# Designing a nanobody against a Methanohalophilus amino-acid N-acetyltransferase

Target, amino-acid N-acetyltransferase from Methanohalophilus (possibly one domain of it): MHLTQDITICQAAPDDRATIDSLLSTYFLDGEDLDTGDFLLARVDDKIVGTVAFVRDNIEELHSVAVHPSFRKKGIGALLVSSALDLSLSSAVYARTTATSFFRKSGFIEVILPSREELWDDCAYCEYLENCSQHVMVWRRE

Starting nanobody, numbered sequentially along the chain: QVQLQESGGGLVQAGGSLRLSCAASGSISNIRTYGWYRQAPGKQREFVAISTRRVEFYAGSVKGRFTISRDNAKNTVYLQMNSLEPEDTAVYYCNVAQSNRQYWGQGTQVTVSA

The two are predicted to dock like this:
């Protein structure tokens, strides 16, 4: 039997937090400082199979993209990113990531910013600021 | 080239409900995103709710109480506001995103009295 897999995207509810944390931990990601309501979820047959956070502090930023290992290579990550970008009202959306190839395929480009701490409070207090392994990437609306 | 007209604001008691509407007109092609934002006196404008083609997304302070909906045939977005609180008092602005452009309404006042 061929099951038509409908991937639905929705905003996370409070009850989803444990599943979000489990998905993030699979990739050694930490969402502790992110509100559950900032997450979008991808669902297949009521199973949460992926997540991304969309944050609107000083700038619009994507965080913490994670897809359930059994559901990878099905376009779920790209759908999560494109769905989050649809929420943007800015000409630019940022990501700080070590997964540069994934974000590049989603249309982000790497940029060098002179002072990350002026844009991000967590960078302002990060002990690794001068040697941070995360890249700043930006998606710009054409 | 797109004009937005909000309506439905007013004075309401705490616990009450209002429904805001925002109709888009002018050079309409294919609206990507409708949004509602609000600004209280002396505060920055904050997002309230956004409706894309795939997702409705809410600020935490309104989730469960407010509902965004759209009527694509009428190029109109709605915000149903239930269980209103005095802290919801603000000017509410409609936003429409089409192509690379955003358009803003002039706002409608919502005042929630104790």
């Amino acid at each position: 039997m061929h099951l038509t897999q409908d991937i639905t995207i929705c905003q996370a509810a409070p009850d989803d937090r444990a599943t979000i944390d489990s998905l993030l931990s699979t990739y050694f990601l930490d969402g502790e400082d992110l509100d559950t309501g900032d997450f979008l979820l991808a669902r297949v047959d009521d199973k949460i199979v992926g997540t991304v956070a969309f944050v609107r502090d000083n700038i619009e930023e994507l965080h913490s993209v994670a897809v359930h290992p059994s559901f990878r290579k099905k376009g779920i990550g790209a759908l999560l990113v494109s769905s989050a970008l649809d929420l943007s009202l800015s000409s630019a959306v940022y990501a700080r990531t070590t997964a540069t190839s994934f974000f590049r395929k989603s249309g982000f480009i790497e940029v060098i910013l002179p002072s990350r701490e002026e844009l991000w409070d967590d960078c302002a207090y990060c002990e690794y600021l001068e040697n941070c392994s995360q890249h700043v990437m930006v998606w710009r609306r054409e | 080239q797109v004009q937005l007209q909000e309506s439905g604001g007013g004075l309401v008691q705490a616990g009450g409900s209002l429904r805001l509407s925002c109709a888009a007109s002018g050079s309409i092609s294919n609206i990507r995103t409708y949004g509602w934002y609000r600004q209280a006196p002396g505060k920055q404008r904050e997002f309230v709710a956004i409706s894309t083609r795939r997702v409705e997304f809410y600020a935490g302070s309104v989730k469960g109480r407010f509902t965004i909906s759209r009527d694509n045939a009428k190029n109109t977005v709605y915000l149903q506001m239930n269980s209103l609180e005095p802290e919801d008092t603000a000017v509410y602005y409609c936003n429409v995103a089409q192509s690379n452009r955003q358009y803003w309404g002039q706002g409608t006042q919502v005042t929630v009295s104790a």

All structures and binding effects described here are predicted by computation, not measured in a laboratory.

## Step 1: T to R at position 33, Y to N at 58, Q to Y at 102

Problem: What follows from one replacement in each of the binder's CDR loops?

Solution: Computed binding goes down sharply, and no reliable pose emerges. Originally, binder T33, Y58 and Q102 hydrogen-bond to target D86, Q11 and L89, respectively. The long arginine may not fit where threonine meets the target backbone, but any of the replacements could be responsible.

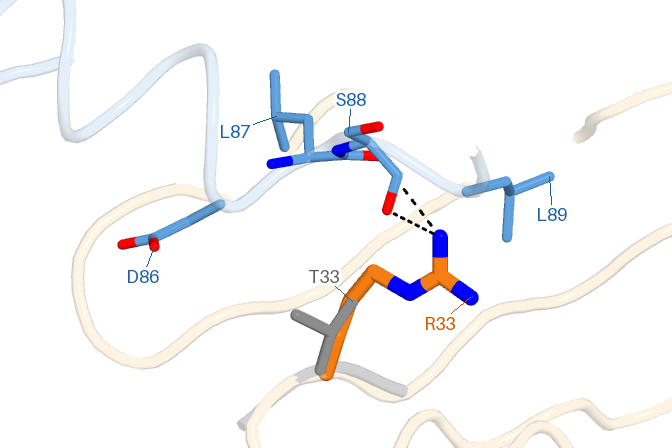
T to R at position 33 near target D86, L87 and L89, with the old side chain gray, the new one orange and target residues blue. Each close-up shows one of several predicted models, with close polar atoms joined by dashes; the description keeps to bonds found in a majority of the models.

## Step 2: V to I at position 55, F to Y at 57

Problem: Do slightly larger side chains help CDR2?

Solution: Predicted affinity is lower. Binder I55 keeps valine's contact with target I9 and adds L40 and L87. Binder Y57 loses phenylalanine's packing against target D38 but hydrogen-bonds to the G37 backbone. The added contacts bring no benefit, perhaps because the two residues crowd the same patch.

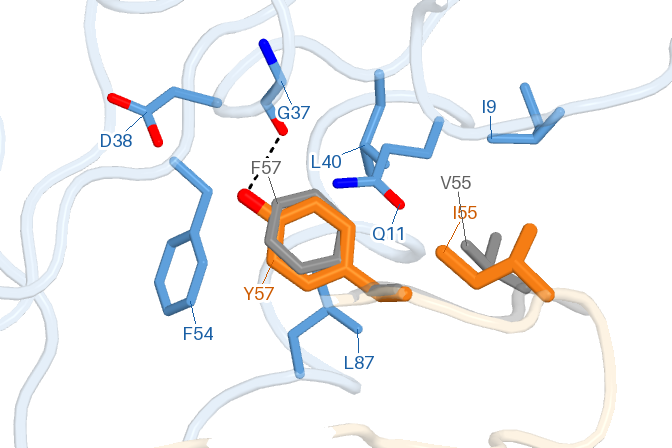
V to I at position 55 and F to Y at 57, near target I9, G37, L40 and L87.

## Step 3: E to A at position 56, F to I at 57, Q to N at 102

Problem: How do smaller side chains in CDR2 and CDR3 fare?

Solution: Computed binding goes up, and all three replacements are carried forward. Binder I57 still rests against target Q11 and L87 but leaves D38 and L40. Position 56 only grazes target Q11 either way, and N102 preserves the packing and backbone hydrogen bond with target L89.

Elsewhere, binder F47 leaves target R56 and binder R54 loses its salt bridge to target D86. Binder R32 now hydrogen-bonds to the D86 backbone and packs against D86 and R141. Less bulk may let the nanobody settle differently.

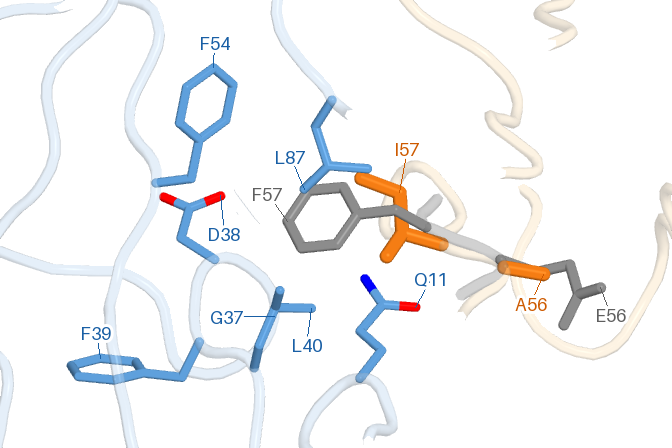
F to I at position 57 and E to A at 56, near target Q11, D38, L40 and L87.

## Step 4: V to A at position 55, A to S at 56

Problem: Can CDR2 become smaller and more polar?

Solution: Predicted affinity is much lower, with no dependable pose. In the best design so far, binder V55 covers target I9, C10 and L40, while A56 is peripheral. Alanine at 55 probably leaves this hydrophobic patch underfilled, though serine may contribute.

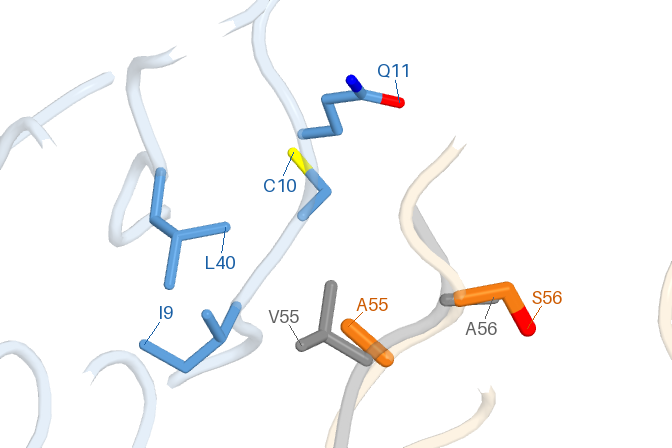
V to A at position 55 and A to S at 56, laid onto the earlier pose near target I9, C10 and L40.

## Step 5: R to F at position 54, I to V at 57

Problem: What if CDR2 trades a charge for a ring and loses a methyl group?

Solution: The pair is expected to reduce affinity greatly. Binder R54 lies along target I9 and L79, whereas F54 sits against helix residues S83 and D86. Binder V57 keeps isoleucine's partners, but T33 loses its hydrogen bond to target D86 and N102 its packing on target L89. A rigid ring may be unable to follow arginine's flexible path.

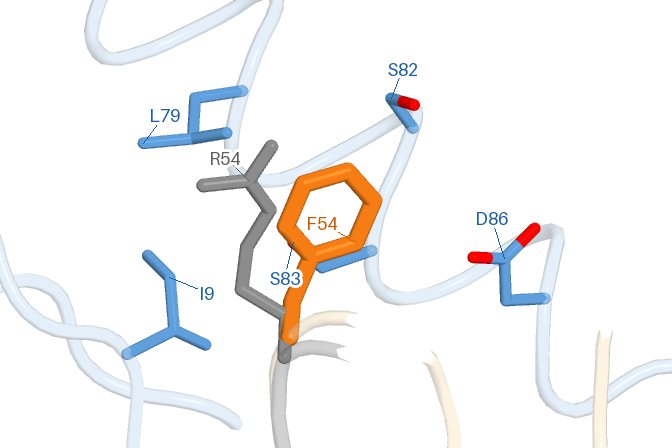
R to F at position 54, near target I9, L79, S83 and D86.

## Step 6: A to I at position 56, N to S at 100

Problem: What comes of adding bulk in CDR2 while trimming CDR3?

Solution: Computed binding goes down steeply. Binder I56 brushes target I9 instead of Q11, and S100 keeps target R141 but lets go of E142. Binder R32 also loses target D86, and R54 loses target I9. The branched isoleucine may disturb CDR2, although this step cannot separate the replacements.

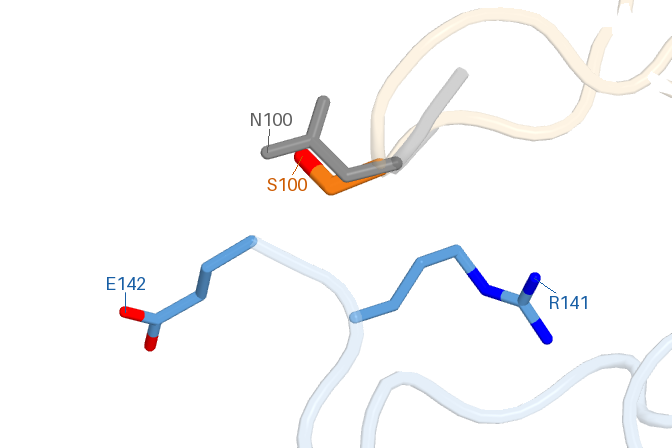
N to S at position 100, near target R141 and E142.

## Step 7: I to E at position 57, N to L at 102

Problem: Can CDR2 take an acid while CDR3 takes a hydrophobic residue?

Solution: Predicted affinity is far lower, and the binder's placement is uncertain. Glutamate would put a charge where binder I57 covers hydrophobic target L87. Leucine lacks the amide with which binder N102 can hydrogen-bond to the target L89 backbone. Either could be costly.

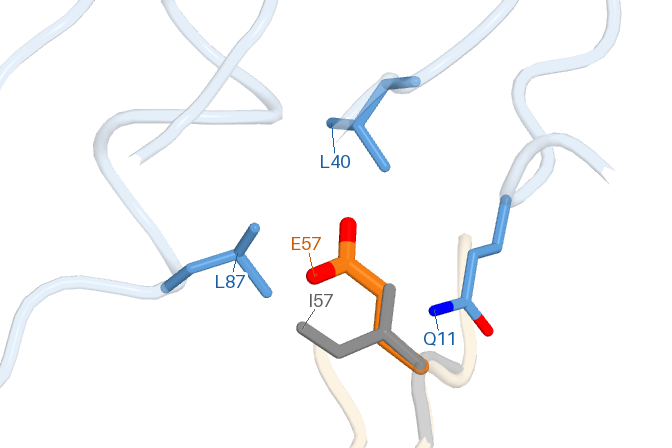
I to E at position 57, laid onto the earlier pose near target Q11, L40 and L87.

## Step 8: R to E at position 32, V to S at 55, N to S at 95

Problem: How does a charge reversal in CDR1 work alongside serines in CDR2 and CDR3?

Solution: The set is expected to reduce affinity severely, and the model settles on no trustworthy pose. Glutamate would remove the like-charge pairing of binder R32 with target R141, but would face acidic target D86. Serine also strips hydrophobic surface from binder position 55, while N95 only skims target L89.

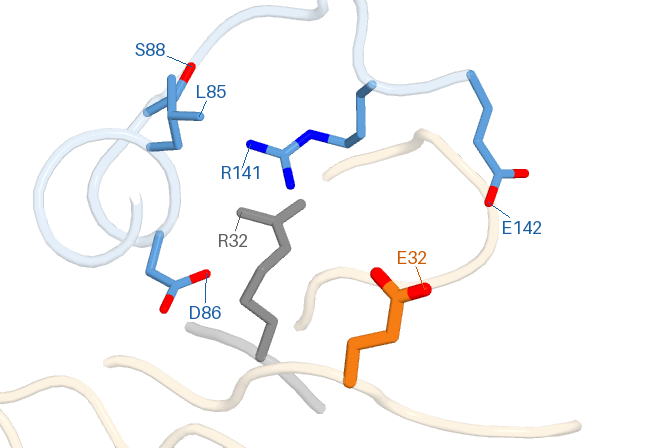
R to E at position 32, near target D86, S88 and R141.

## Step 9: R to K at position 54, I to V at 57, N to Q at 100

Problem: Are conservative replacements in CDR2 and CDR3 tolerated?

Solution: Computed binding goes down drastically, leaving no credible pose. The original binder residues pack against target I9 and L79 (R54), Q11 and L87 (I57), and R141 and E142 (N100). Shape may matter as much as chemical class. V57 also appears in step 5, but is never tested alone.

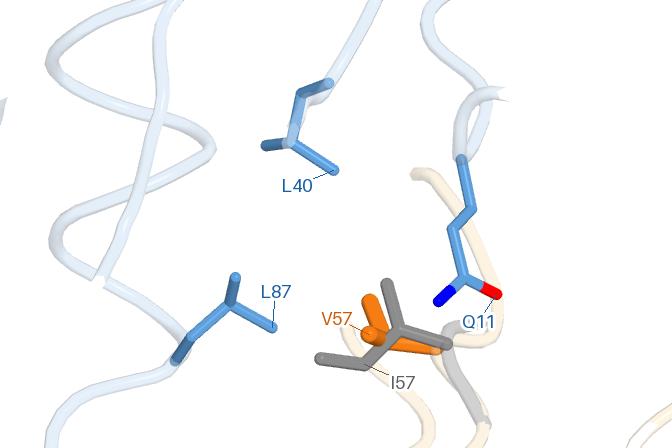
I to V at position 57, laid onto the earlier pose near target Q11, L40 and L87.

## Step 10: V to S at position 55, N to I at 95, N to H at 100

Problem: What happens with serine in CDR2 and bulkier residues in CDR3?

Solution: Predicted affinity is much lower, and the complex cannot be placed with confidence. As in step 8, a hydroxyl replaces binder V55's hydrophobic cover for target I9 and L40, making it a shared suspect. Binder I95 near target L89 and H100 near target R141 may add to the cost.

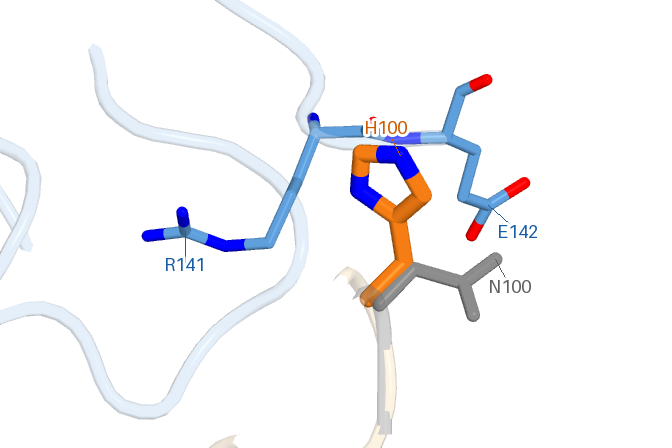
N to H at position 100, laid onto the earlier pose near target R141 and E142.

## Step 11: I to F at position 57, N to Q at 102

Problem: What if these CDR2 and CDR3 positions return to their starting residues?

Solution: Computed binding goes down. Binder F57 regains target D38 and L40, Q102 holds target L89, and the salt bridge from binder R54 to target D86 returns. However, binder R32 loses its hold on target D86 and R141. This suggests that step 3's gain needs I57, N102 or both, possibly through their effect on R32.

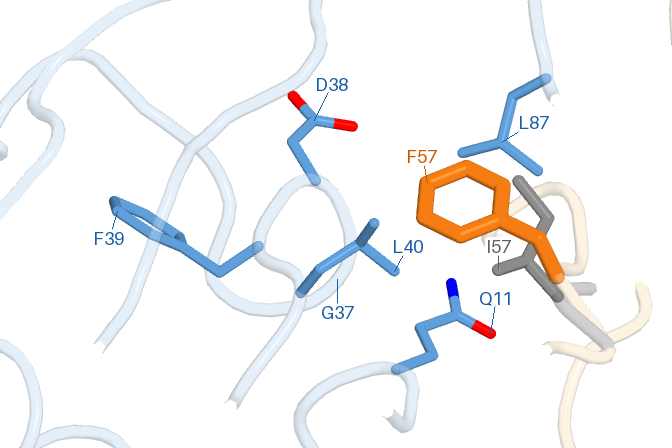
I to F at position 57, near target Q11, D38, L40 and L87.

## Step 12: R to F at position 32, I to R at 50

Problem: Can CDR1 give up an arginine while CDR2 gains one?

Solution: The exchange is expected to reduce affinity strongly and yields no reliable pose. Phenylalanine cannot reproduce binder R32's side-chain hydrogen bonding, and arginine brings a charge to where binder I50 packs against target L87. Both look like chemical mismatches.

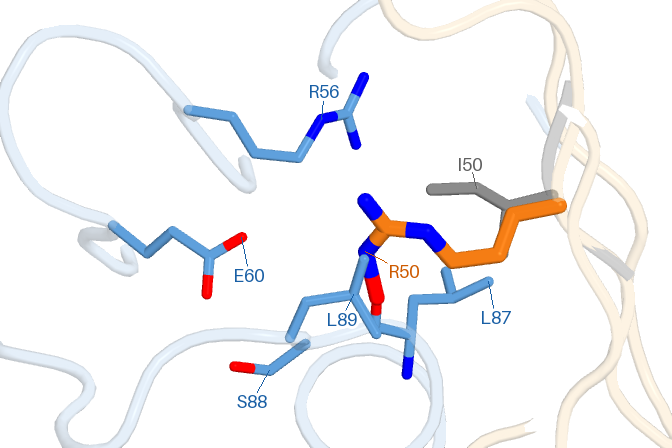
I to R at position 50, near target R56, L87 and L89.

## Step 13: S to G at position 99, N to S at 100

Problem: What does shrinking two neighbors in CDR3 do?

Solution: Predicted affinity is higher, and both replacements are kept. Binder position 99 remains at the fringe of target R141, while S100 packs against R141 without asparagine's contact to E142. The contacts do not explain the gain, though glycine may ease the loop's turn. Since S100 also appears in step 6, either I56 causes that loss or serine needs G99 beside it.

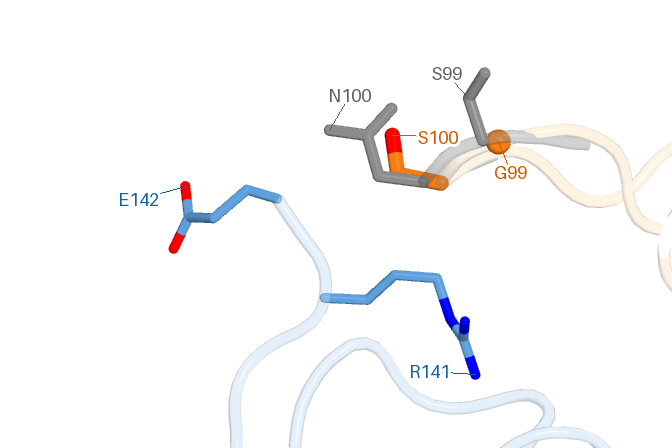
S to G at position 99 and N to S at 100, near target R141 and E142.

## Step 14: I to L at position 57, N to G at 102

Problem: Can CDR2 accept an isomer while CDR3 loses a side chain?

Solution: Computed binding goes down a long way, and the pose becomes doubtful. Leucine branches differently from binder I57 and may fit target Q11 and L87 less well. Glycine removes the amide of binder N102, the residue bonded to the target L89 backbone.

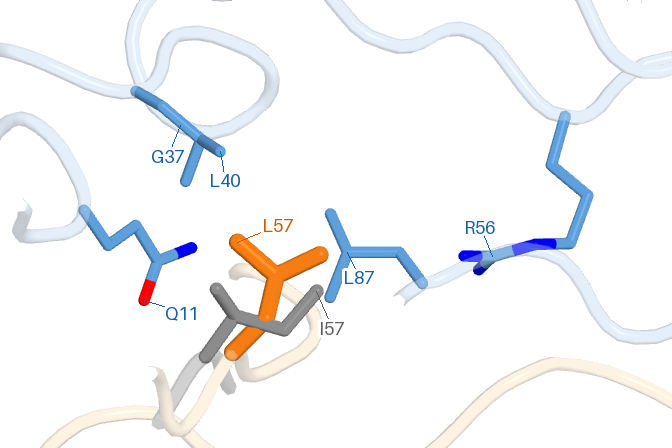
I to L at position 57, near target Q11, L40 and L87.

## Step 15: R to H at position 32, T to K at 33, Y to N at 58

Problem: What if CDR1's positive charge moves one place along and CDR2 loses a ring?

Solution: Predicted affinity is far lower, and the pose shifts. Binder K33 and N58 preserve hydrogen bonds to target D86 and Q11, but H32 loses D86 and hardly reaches target R141. Binder I57 slides from target Q11 to I9, and V55 leaves target C10. Histidine may be too short to anchor CDR1, although the shift reflects all three replacements.

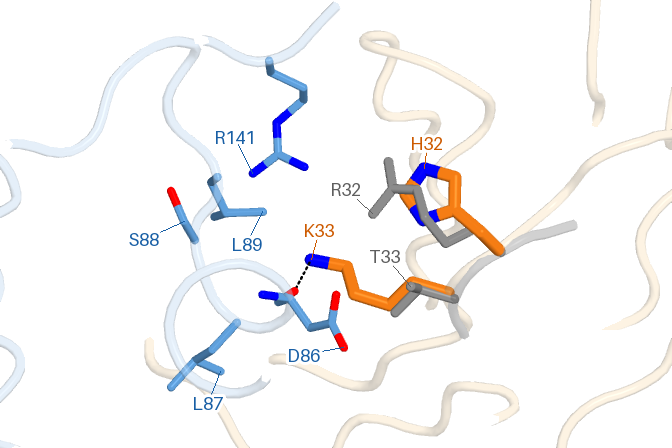
R to H at position 32 and T to K at 33, with the old binder laid onto the new pose near target D86 and R141.

## Step 16: S to D at position 29, A to G at 97

Problem: What do an acid in CDR1 and a glycine in CDR3 bring?

Solution: They are expected to enhance affinity, and both are carried forward. Neither position touches the target consistently, before or after. Binder R32 gains a hydrogen bond to the target S88 backbone and V55 gains packing on target L87, while T33 loses its bond to target D86. The effect is probably indirect, through loop shape.

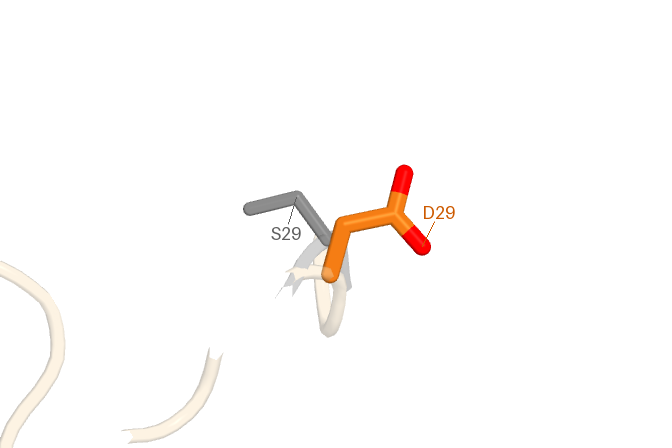
S to D at position 29, with no target residue close enough to be drawn.

## Step 17: T to V at position 33, T to E at 52, R to N at 54

Problem: How does a more acidic CDR2 fare with valine in CDR1?

Solution: Computed binding goes down heavily, with no convincing pose. Binder T52 packs against target D86 and L87, so glutamate there risks charge repulsion. Asparagine probably lacks binder R54's reach to target I9 and L79. Binder T33 has only marginal contact by now, making valine a less obvious suspect.

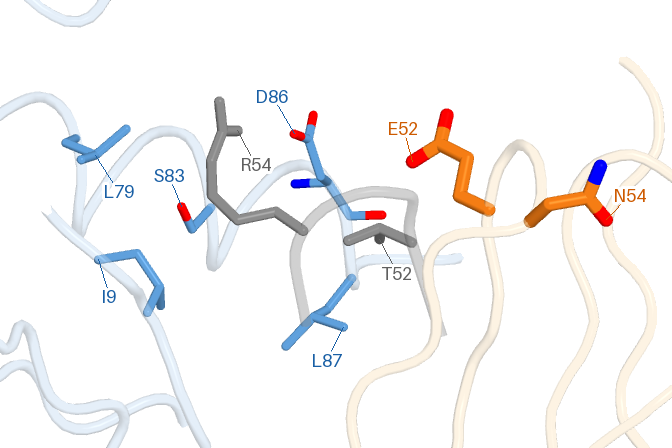
T to E at position 52 and R to N at 54, near target I9, L79, D86 and L87.

## Step 18: T to H at position 33, V to W at 55

Problem: Is there room for rings in CDR1 and CDR2?

Solution: Predicted affinity is much lower, and no pose is dependable. Binder V55 nestles among target I9, C10 and L87, where tryptophan is probably too large. Histidine at binder position 33 could also crowd target D86 and L87.

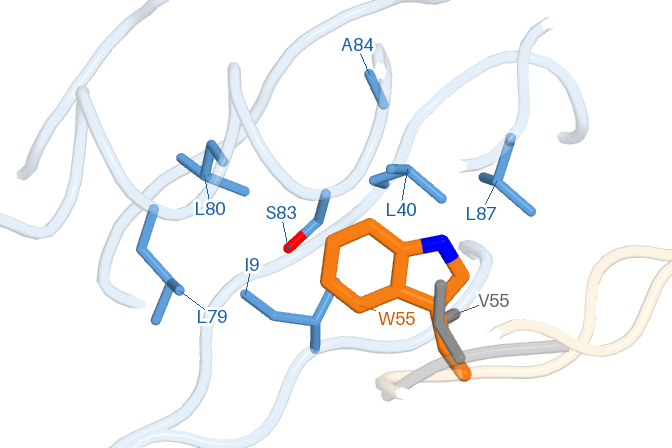
V to W at position 55, laid onto the earlier pose near target I9, L40 and L87.

## The final design and what the target wants

The best design overall comes from step 16 and includes the replacements from steps 3 and 13. Its predicted affinity is far higher than the starting nanobody's, and its modelled interface is confident.

Final sequence: QVQLQESGGGLVQAGGSLRLSCAASGSIDNIRTYGWYRQAPGKQREFVAISTRRVAIYAGSVKGRFTISRDNAKNTVYLQMNSLEPEDTAVYYCNVGQGSRNYWGQGTQVTVSA

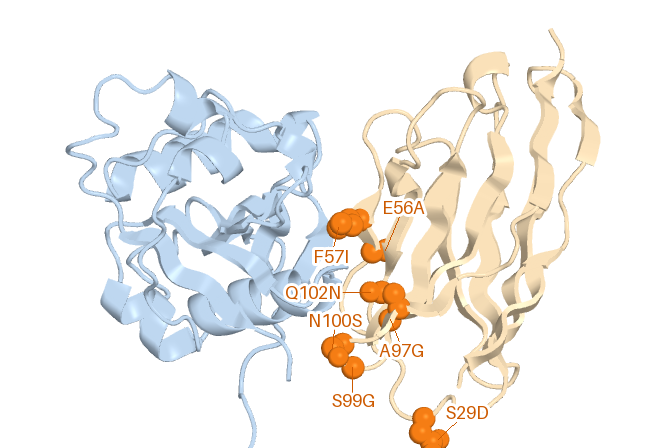
The final complex, with the target pale blue, the binder pale orange and side chains that differ from the start as orange spheres.

The predictions favor compact hydrophobic side chains at binder I50, V55 and I57, clustered on target L87 and reaching the strand from I9 to Q11. Beside them, small, uncharged T52 meets target D86 and L87, and long R54 spans target I9 and L79.

Around this center, they favor hydrogen bonds to the target backbone: binder R32 to D86 and S88, N102 to L89, and K63 to A12. Binder Y58 uses its own backbone to bond to target Q11. Framework aromatics Y37 and W104 cover target L89, and Y37 also bonds to target R56. Small residues are favored at binder positions 56, 97, 99 and 100, along with aspartate at 29.

The predictions argue against charges facing target L87, an acid facing target D86, replacing binder R32 or R54, and making V55 larger, smaller or polar. Because every step combines replacements, these preferences are inferences, and extra contacts alone do not promise higher predicted affinity.